A phenylalanine on a loop marks one edge of this site on the molybdopterin synthase sulfur carrier subunit from an unclassified Verrucomicrobiota bacterium. The site runs from there across leucines, a methionine and a proline to a helix bearing two arginines. Nothing here was measured at the bench: the structures and outcomes are all computed predictions.

The target sequence: MKVSVQFHSYLRRLTGRETWQVELPAGALVSDLLEQTCAQFPPMRDAEKSLLVAIGVEFAKRSDPLRDGDEVSLMPPLQGG

The starting nanobody: QVQLVESGGGLVQAGGSLRLSCAVSGRISSPLYLGWFRQAPGKEREFVATIVEVINGTLYADSVKGRFTISRDTAKNMVFLQMNSLKIEDTALYYCAVEDDDPDYDSDDGPGYWYWGQGTQVTVSS

Structure prediction before any mutation:
């Protein structure tokens, strides 16, 4: 299945791109996407555990399933400074 | 240059309400988070509430969920925090903050750039 990933804020600098089309096995979870993202873009490893994730306009958990054609937004963690 | 100016703080009795306002001026290229943090004396600054621009959604700290509501007036470039059922623990300096993911051509390090206001004091008495 195919999903589209949008990198927001400084994540665009870590990956060098705004969007990334990725193929995943059927039944893949958000956590599987995050692991593949870190494999493809190693600098993302430092941010991965604390990222905010959305599918479409809904916040998502790492245990949530992905579906073909999903748009996934990756956003940096909330912190004061 | 971006400036954030908070207002609406003050002294209120426990169980009362306040509405904070934040006037945003200047140009923000790619805002992601637009919201509120707070800092009590002797504590680290903590997240309170934010609008998340890209999903047109909101996120709240567990300690304020159900009591506080963030909103905005996009035409007036204003952000608001309605605070109800205030507790003594809510006493803090409240900051309006914006995260911009394209702040400076000279900076390649770390997280996105945050713009902060000077804060408005909220004091909750018994």
């Amino acid at each position: 299945m195919k999903v589209s990933v949008q990198f927001h804020s400084y994540l665009r600098r870590l990956t060098g791109r705004e969007t990334w089309q990725v193929e995943l096995p059927a039944g893949a979870l958000v956590s599987d996407l995050l692991e593949q993202t870190c494999a493809q873009f190693p600098p993302m490893r430092d941010a991965e555990k604390s990222l905010l994730v959305a599918i479409g306009v809904e916040f998502a958990k790492r245990s949530d399933p992905l579906r073909d054609g999903d748009e996934v937004s990756l956003m940096p963690p909330l912190q004061g400074g | 240059q971006v400036q954030l100016v908070e207002s609406g703080g003050g002294l209120v009795q426990a169980g009362g309400s306040l509405r904070l306002s934040c006037a945003v001026s200047g140009r923000i290229s790619s805002p992601l988070y637009l919201g509120w943090f707070r800092q009590a004396p002797g504590k680290e600054r903590e997240f309170v509430a934010t609008i998340v621009e890209v999903i047109n959604g909101t996120l709240y700290a567990d300690s304020v969920k159900g009591r506080f509501t963030i909103s905005r007036d996009t035409a007036k470039n204003m952000v608001f925090l309605q605070m109800n059922s205030l507790k003594i623990e809510d006493t803090a300096l409240y900051y309006c903050a914006v995260e911009d993911d394209d702040p400076d051509y000279d900076s390649d390090d770390g997280p996105g750039y945050w713009y902060w206001g000077q804060g408005t004091q909220v004091t909750v008495s018994s």

Residues are numbered sequentially along each chain, with no antibody scheme. At the start, the binder's CDR1 lay against the target's Met75, Pro76 and Leu78, CDR2 reached Phe59, and CDR3 met Ser9, Tyr10 and Arg12.

The first variant, E99K with D102N, scored above the starting design. The binder's Lys99 kept the glutamate's hydrogen bond to target Ser9 and also packed on Pro76, while Asn102 only grazed Arg12, as the aspartate had. Between them, binder Asp101 gained a hydrogen bond to target His8. Removing two of its acidic neighbours may have helped it settle. Both swaps were carried forward.

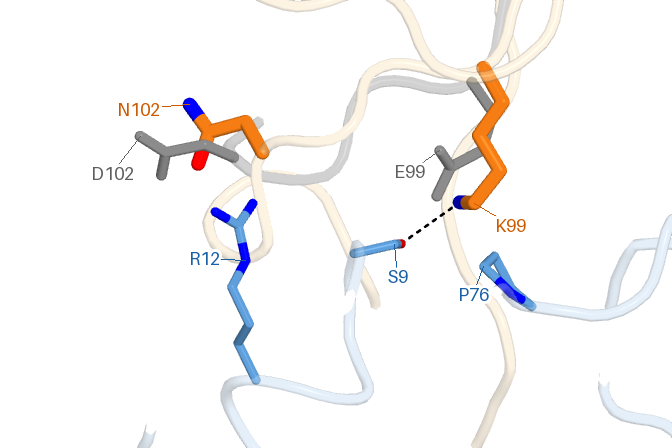
E99K and D102N near target Ser9, Arg12 and Pro76, with old side chains in gray, new ones in orange and target residues in blue. Each close-up shows one of several predicted models, with close polar atoms joined by dashes; the discussion ignores those that don't recur across predictions.

L59M with D101E scored below the best design so far. The binder's Met59 held target Leu52 and Phe59 but let go of Leu78. Glu101 kept the salt bridge to target Arg12 yet lost His8, suggesting that an extra methylene made it hard to satisfy both.

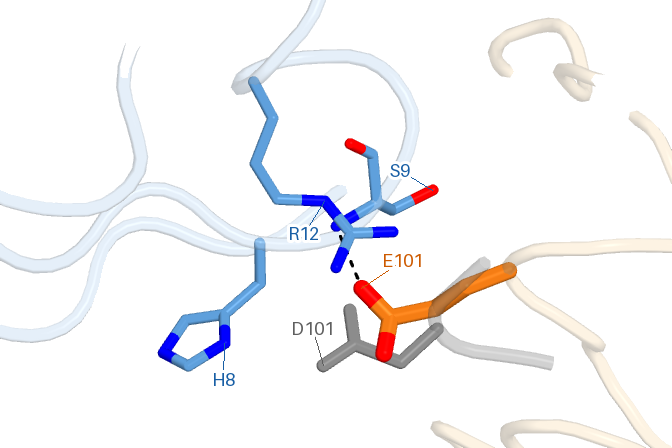
D101E beside target His8, Ser9 and Arg12.

A variant combining L32N, D101E and G110Y fell far below. The binder's Leu32 had packed on target Met75 and Pro76, a nonpolar surface where the polar asparagine found no steady contact. Glu101 retained only target Ser9, and Tyr110 added nothing lasting.

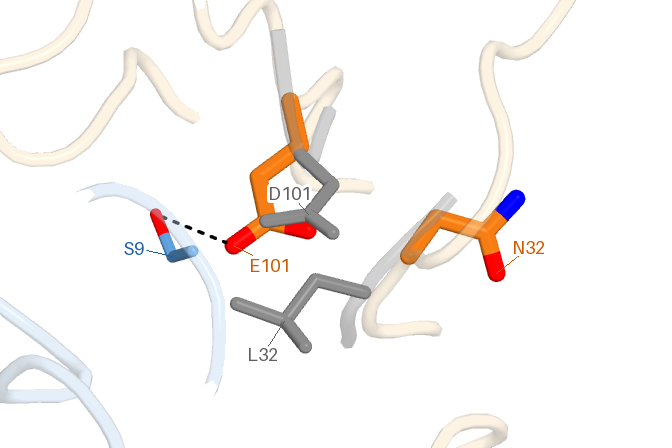
D101E and L32N with target Ser9, the old binder laid onto the new pose.

I55Y, S107N and G112P together also scored far below the best design so far. Binder Tyr55 left target Phe59, kept Val57 and reached Ala54, Ser73 and Met75. Pro112 picked up target Tyr10, and position 107 stayed clear. The pose shifted, however, costing the binder's Leu32 its contact with Met75 and Asp101 its bond to His8. The larger ring may have fitted only by displacing the nanobody.

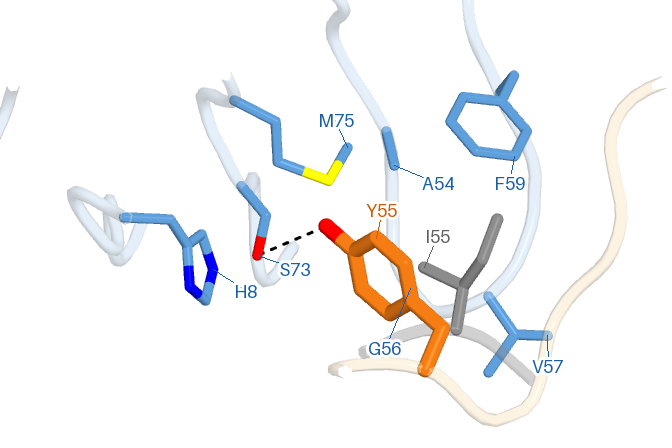
I55Y among target Ala54, Val57, Phe59, Ser73 and Met75.

With Y33W, K99Y and P103D, the design scored far below. The binder's Tyr33 had packed on target Leu52, Pro76 and Leu78 while hydrogen bonding to the Pro76 backbone. Tryptophan kept both leucines and added Met75 but lost Pro76, and binder Tyr99 scarcely reached Ser9. Asp103 formed a salt bridge with target Arg12, which evidently did not compensate.

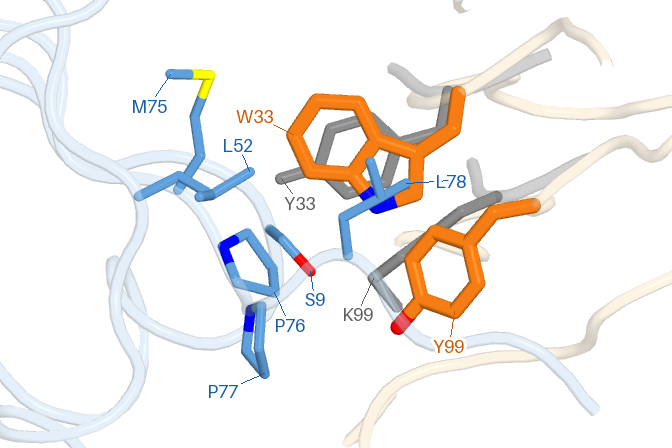
Y33W and K99Y with target Ser9, Leu52, Met75, Pro76 and Leu78.

Y33F, D101A and P111S gave a variant that scored below the best design so far. Binder Phe33 preserved the packing but had no hydroxyl for the target's Pro76 backbone. Ala101 gave up the polar network with target His8, Ser9 and Arg12, and Ser111 lost Tyr10. Any of these losses could have mattered.

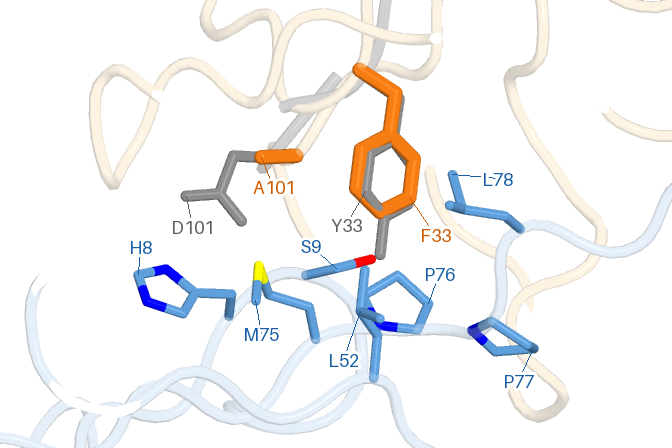
Y33F and D101A near target His8, Ser9, Leu52, Pro76 and Leu78.

The pair T50K and P103R scored far below. Binder Lys50 still touched target Leu78, but Tyr33 no longer did, perhaps crowded out by the long, charged side chain. Arg103 traded the proline's contacts with target Arg12 and Arg13 for a salt bridge to Glu18.

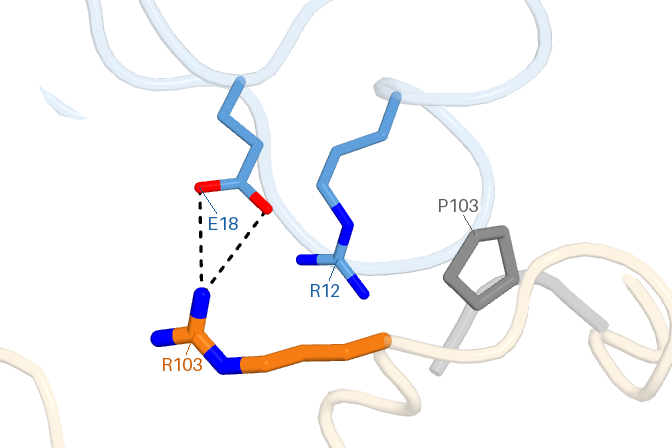
P103R with target Arg12 and Glu18, the old binder laid onto the new pose.

Y33L, T50D and S107T landed far below as well, and the complex could not be modelled reliably. Binder position 107 had been clear of the target, so suspicion fell on losing the tyrosine and on placing an acid against the target's nonpolar Leu78.

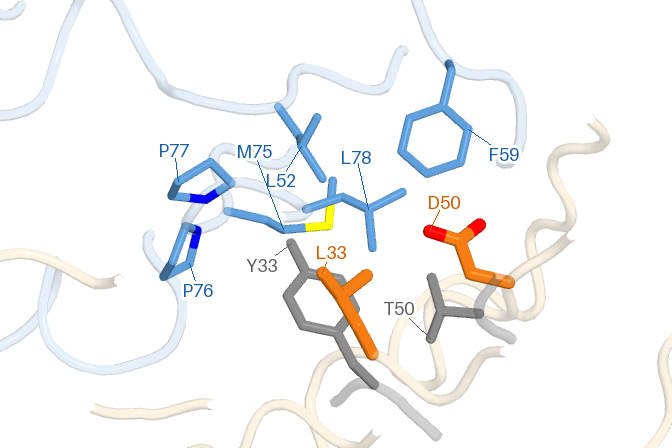
Y33L and T50D with target Leu52, Phe59, Pro76 and Leu78.

The variant carrying V54Q, K99Q and D101S scored below the best design so far. Binder Gln54 gained a hydrogen bond to target His8 but gave up the valine's packing on Met75. Gln99 kept target Ser9 and lost Pro76, while Ser101, short and uncharged, lost both His8 and the Arg12 salt bridge.

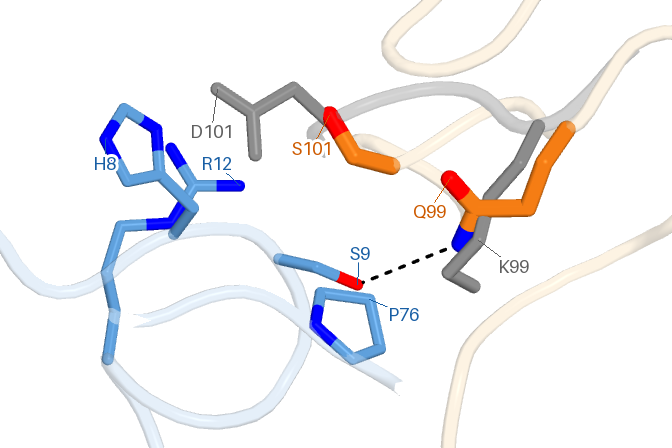
D101S and K99Q beside target His8, Ser9, Arg12 and Pro76.

V52F, D101Y and D108E scored far below, leaving the binder's placement uncertain. Binder Val52 had rested on target Phe59, Asp101 had sat among His8, Ser9 and Arg12, and Asp108 had made no steady contact. Two large rings may have overfilled the interface, though there were no trustworthy contacts to confirm it.

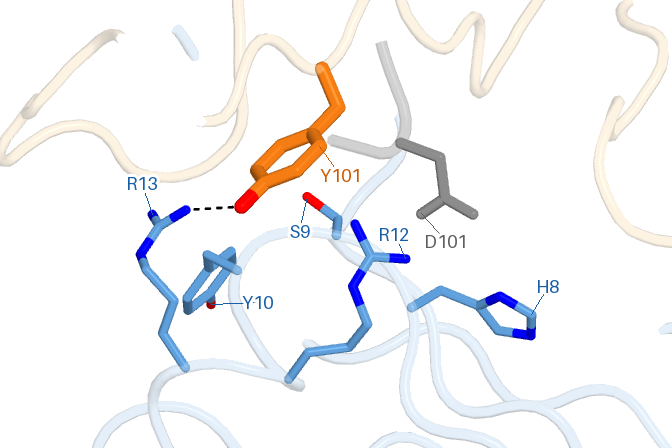
D101Y with target His8, Ser9, Tyr10, Arg12 and Arg13.

G57Q, P103D and P111Y scored above the best design so far. Where glycine had offered nothing, binder Gln57 packed on target Phe59 and hydrogen bonded to the Val57 backbone, a sensible use of a long side chain with a polar tip. Asp103 exchanged its predecessor's arginine contacts for a backbone hydrogen bond to target Ser9, and Tyr111 moved from target Tyr10 to Pro77 and Gln79. All three were kept, although P103D had earlier been part of a losing set.

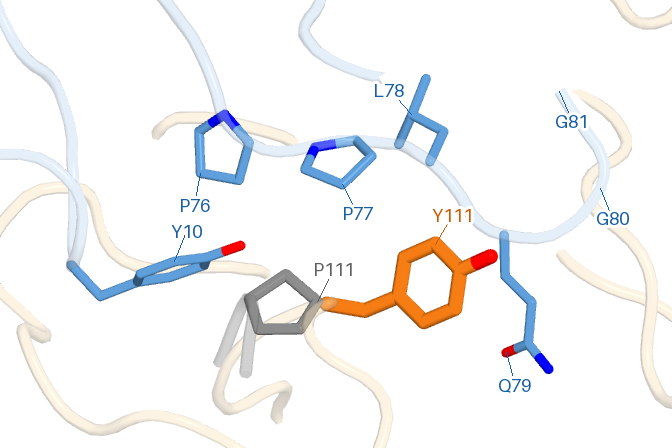
P111Y near target Tyr10, Pro77 and Gln79.

Q57G, D103P and G112D dropped the design below that new best. The two reversions erased the binder's contacts from position 57 and the bond from position 103 to target Ser9, although Pro103 regained Arg12. Asp112 made no steady contact. Since binder Tyr111 remained, the result suggested that position 57, position 103 or both had contributed to the earlier gain.

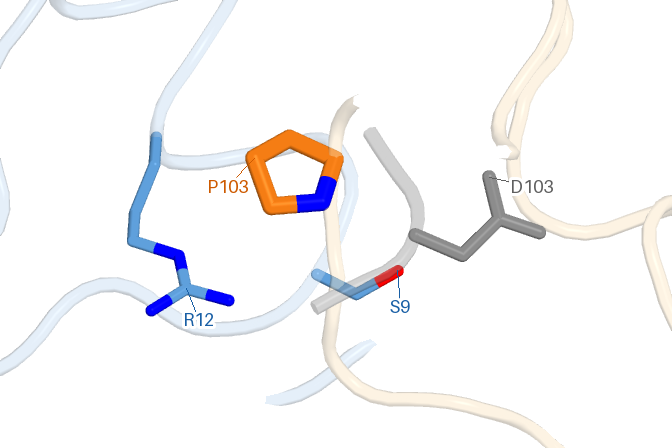
D103P beside target Ser9 and Arg12.

N102D, D104L and G112D together scored above the best design so far and were carried forward. Binder Leu104 kept the backbone hydrogen bond to target Arg13 and added packing on Arg12, whose aliphatic stem can serve as a hydrophobic surface. Asp102 only brushed Arg12 and Asp112 stayed clear, making the leucine the likeliest contributor, though it was not tested alone.

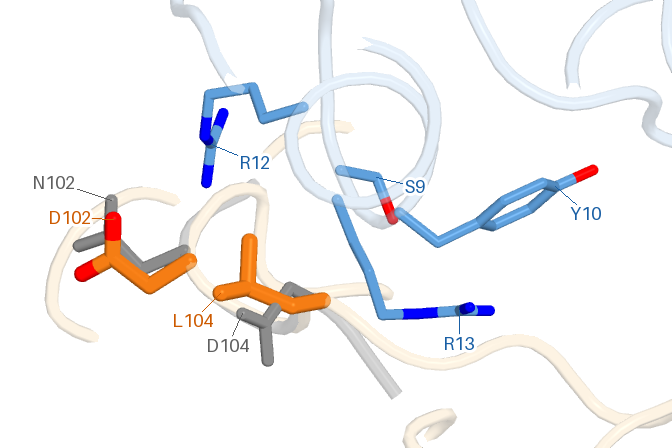
D104L and N102D near target Ser9, Tyr10, Arg12 and Arg13.

L59I with L104T scored below. Binder Ile59 kept target Phe59 but exchanged Leu52 for Leu78. The shorter Thr104 lost target Arg12 and hardly reached Arg13, and neighbouring Asp103 lost its backbone bonds to target Ser9 and Tyr10, as though this stretch of CDR3 had loosened.

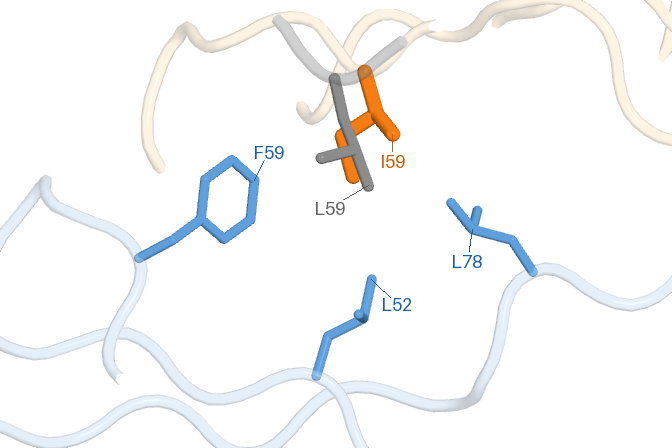
L59I with target Leu52, Phe59 and Leu78.

Y33L with L59P came in far below the best design so far. Binder Leu33 touched only target Leu78, with no bond to the Pro76 backbone, and Pro59 lay on Phe59 and Leu78. Both positions had previously covered target Leu52, and now neither did.

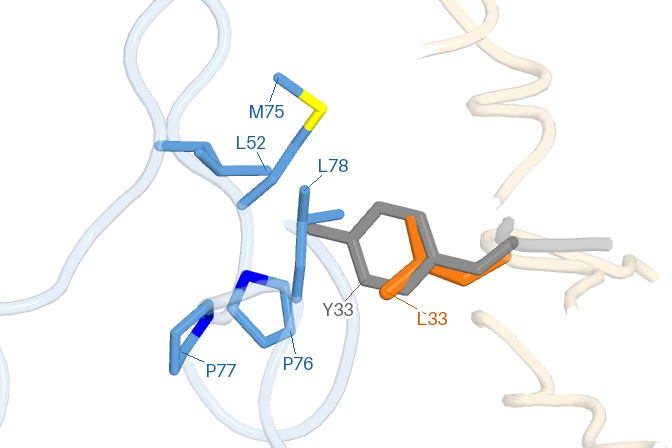
Y33L near target Leu52, Pro76 and Leu78.

Y33P, L59Y and Y105I scored far below and yielded no dependable model of the complex. The swaps replaced both binder side chains covering target Leu52, along with the ring that had packed on Arg13. Proline may also have distorted CDR1, but the causes could not be separated.

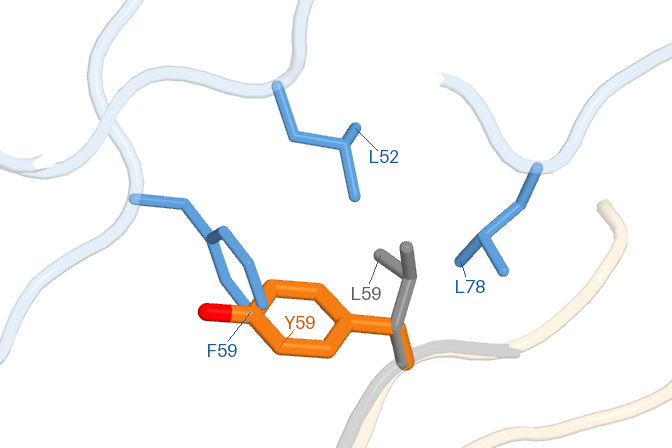
L59Y with target Leu52, Phe59 and Leu78, the variant laid onto the earlier design's pose.

For I55M, K99H and L104Y, the outcome was far below the best design so far. Binder Met55 kept the isoleucine's partners and added target Glu58, while His99 held Pro76 and hydrogen bonded to Ser9. But Tyr104 lost both target arginines, and binder Asp101 and Asp103 lost backbone bonds to Ser9 and Tyr10. The disturbance in CDR3 apparently outweighed the additions.

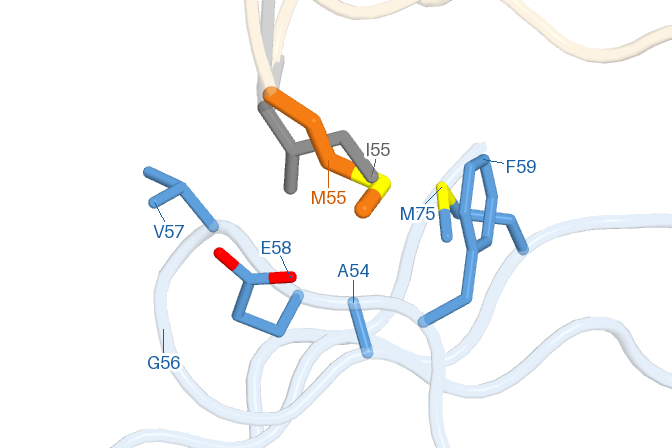
I55M among target Ala54, Val57, Glu58 and Phe59.

A variant with Y33R, T58P and D101E scored far below, with no binding mode that could be trusted. It put a charge at a binder position that had faced target Leu52 and Leu78 and lengthened the closely engaged Asp101. Binder Thr58 had only skimmed target Phe59, though proline there could have strained CDR2.

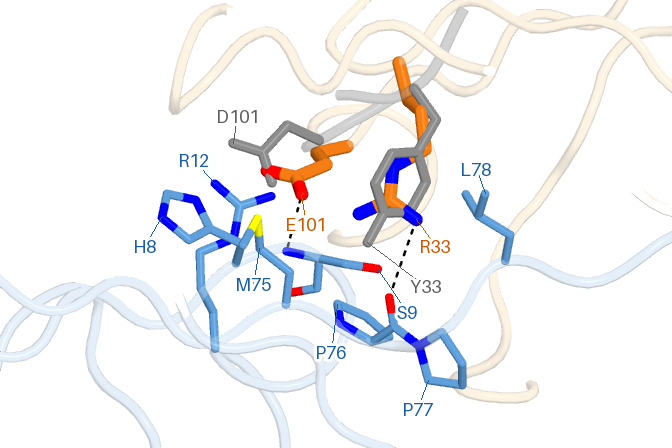
D101E and Y33R with target His8, Ser9, Arg12, Pro76 and Leu78.

L32I with Y33F, conservative as it looked, scored far below the best design so far. Binder Ile32 kept target His8, Met75 and Pro76, and Phe33 packed on Leu52, Pro76 and Leu78 but lost the backbone hydrogen bond. Farther off, binder Asp103 lost its bonds to Ser9 and Tyr10, and Leu104 slipped off Arg12. The missing hydroxyl was a plausible cause, though the branched isoleucine could have shared the blame.

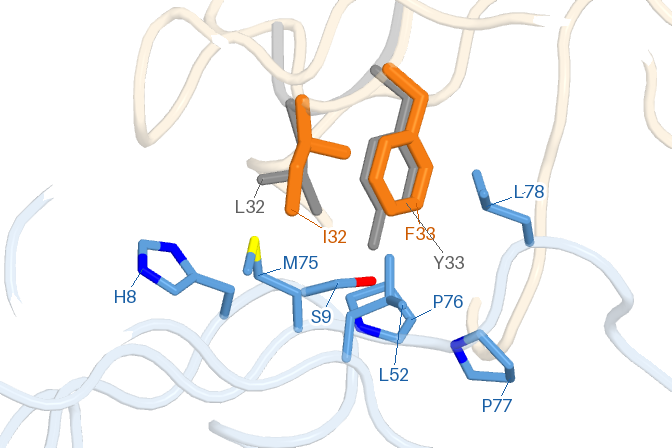
Y33F and L32I near target His8, Leu52, Met75, Pro76 and Leu78.

The best design overall was the one produced by N102D, D104L and G112D. It scored far above the start, with a confidently predicted interface, and differed from it by G57Q, E99K, P103D, D104L, P111Y and G112D.

Its sequence: QVQLVESGGGLVQAGGSLRLSCAVSGRISSPLYLGWFRQAPGKEREFVATIVEVINQTLYADSVKGRFTISRDTAKNMVFLQMNSLKIEDTALYYCAVKDDDDLYDSDDGYDYWYWGQGTQVTVSS

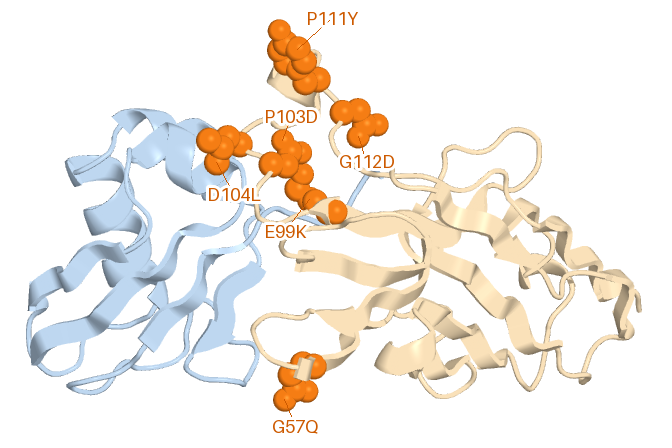
The whole final complex, with the target in pale blue, the binder in pale orange and side chains that differ from the start as orange spheres.

The predictions favored a binder that covered the target's hydrophobic surface and made well-placed hydrogen bonds to its backbone. Two binder residues stood out: Tyr33, with its ring on target Leu52 and Leu78 and a bond to the Pro76 backbone, and Asp101, a short acid serving target His8, Ser9 and Arg12 at once. Every variant that replaced either scored lower, though always alongside other swaps.

Around them, the models preferred aliphatic binder side chains: Leu32 on target Met75 and Pro76, and Val52, Ile55 and Leu59 around target Phe59. Binder Gln57 added a polar tip for the target's Val57 backbone, and Lys99 lay along Pro76. At the target's helix, the favored arrangement had the binder's Asp103 backbone bonded to Ser9 and Tyr10, Leu104 against Arg12 and Tyr105 against Arg13.

The predictions argued against charges facing target Leu78, against larger rings at binder positions 52, 55, 99, 101 and 104, and against accepting a new contact at the cost of the hydrogen bonds around target Ser9 and Pro76.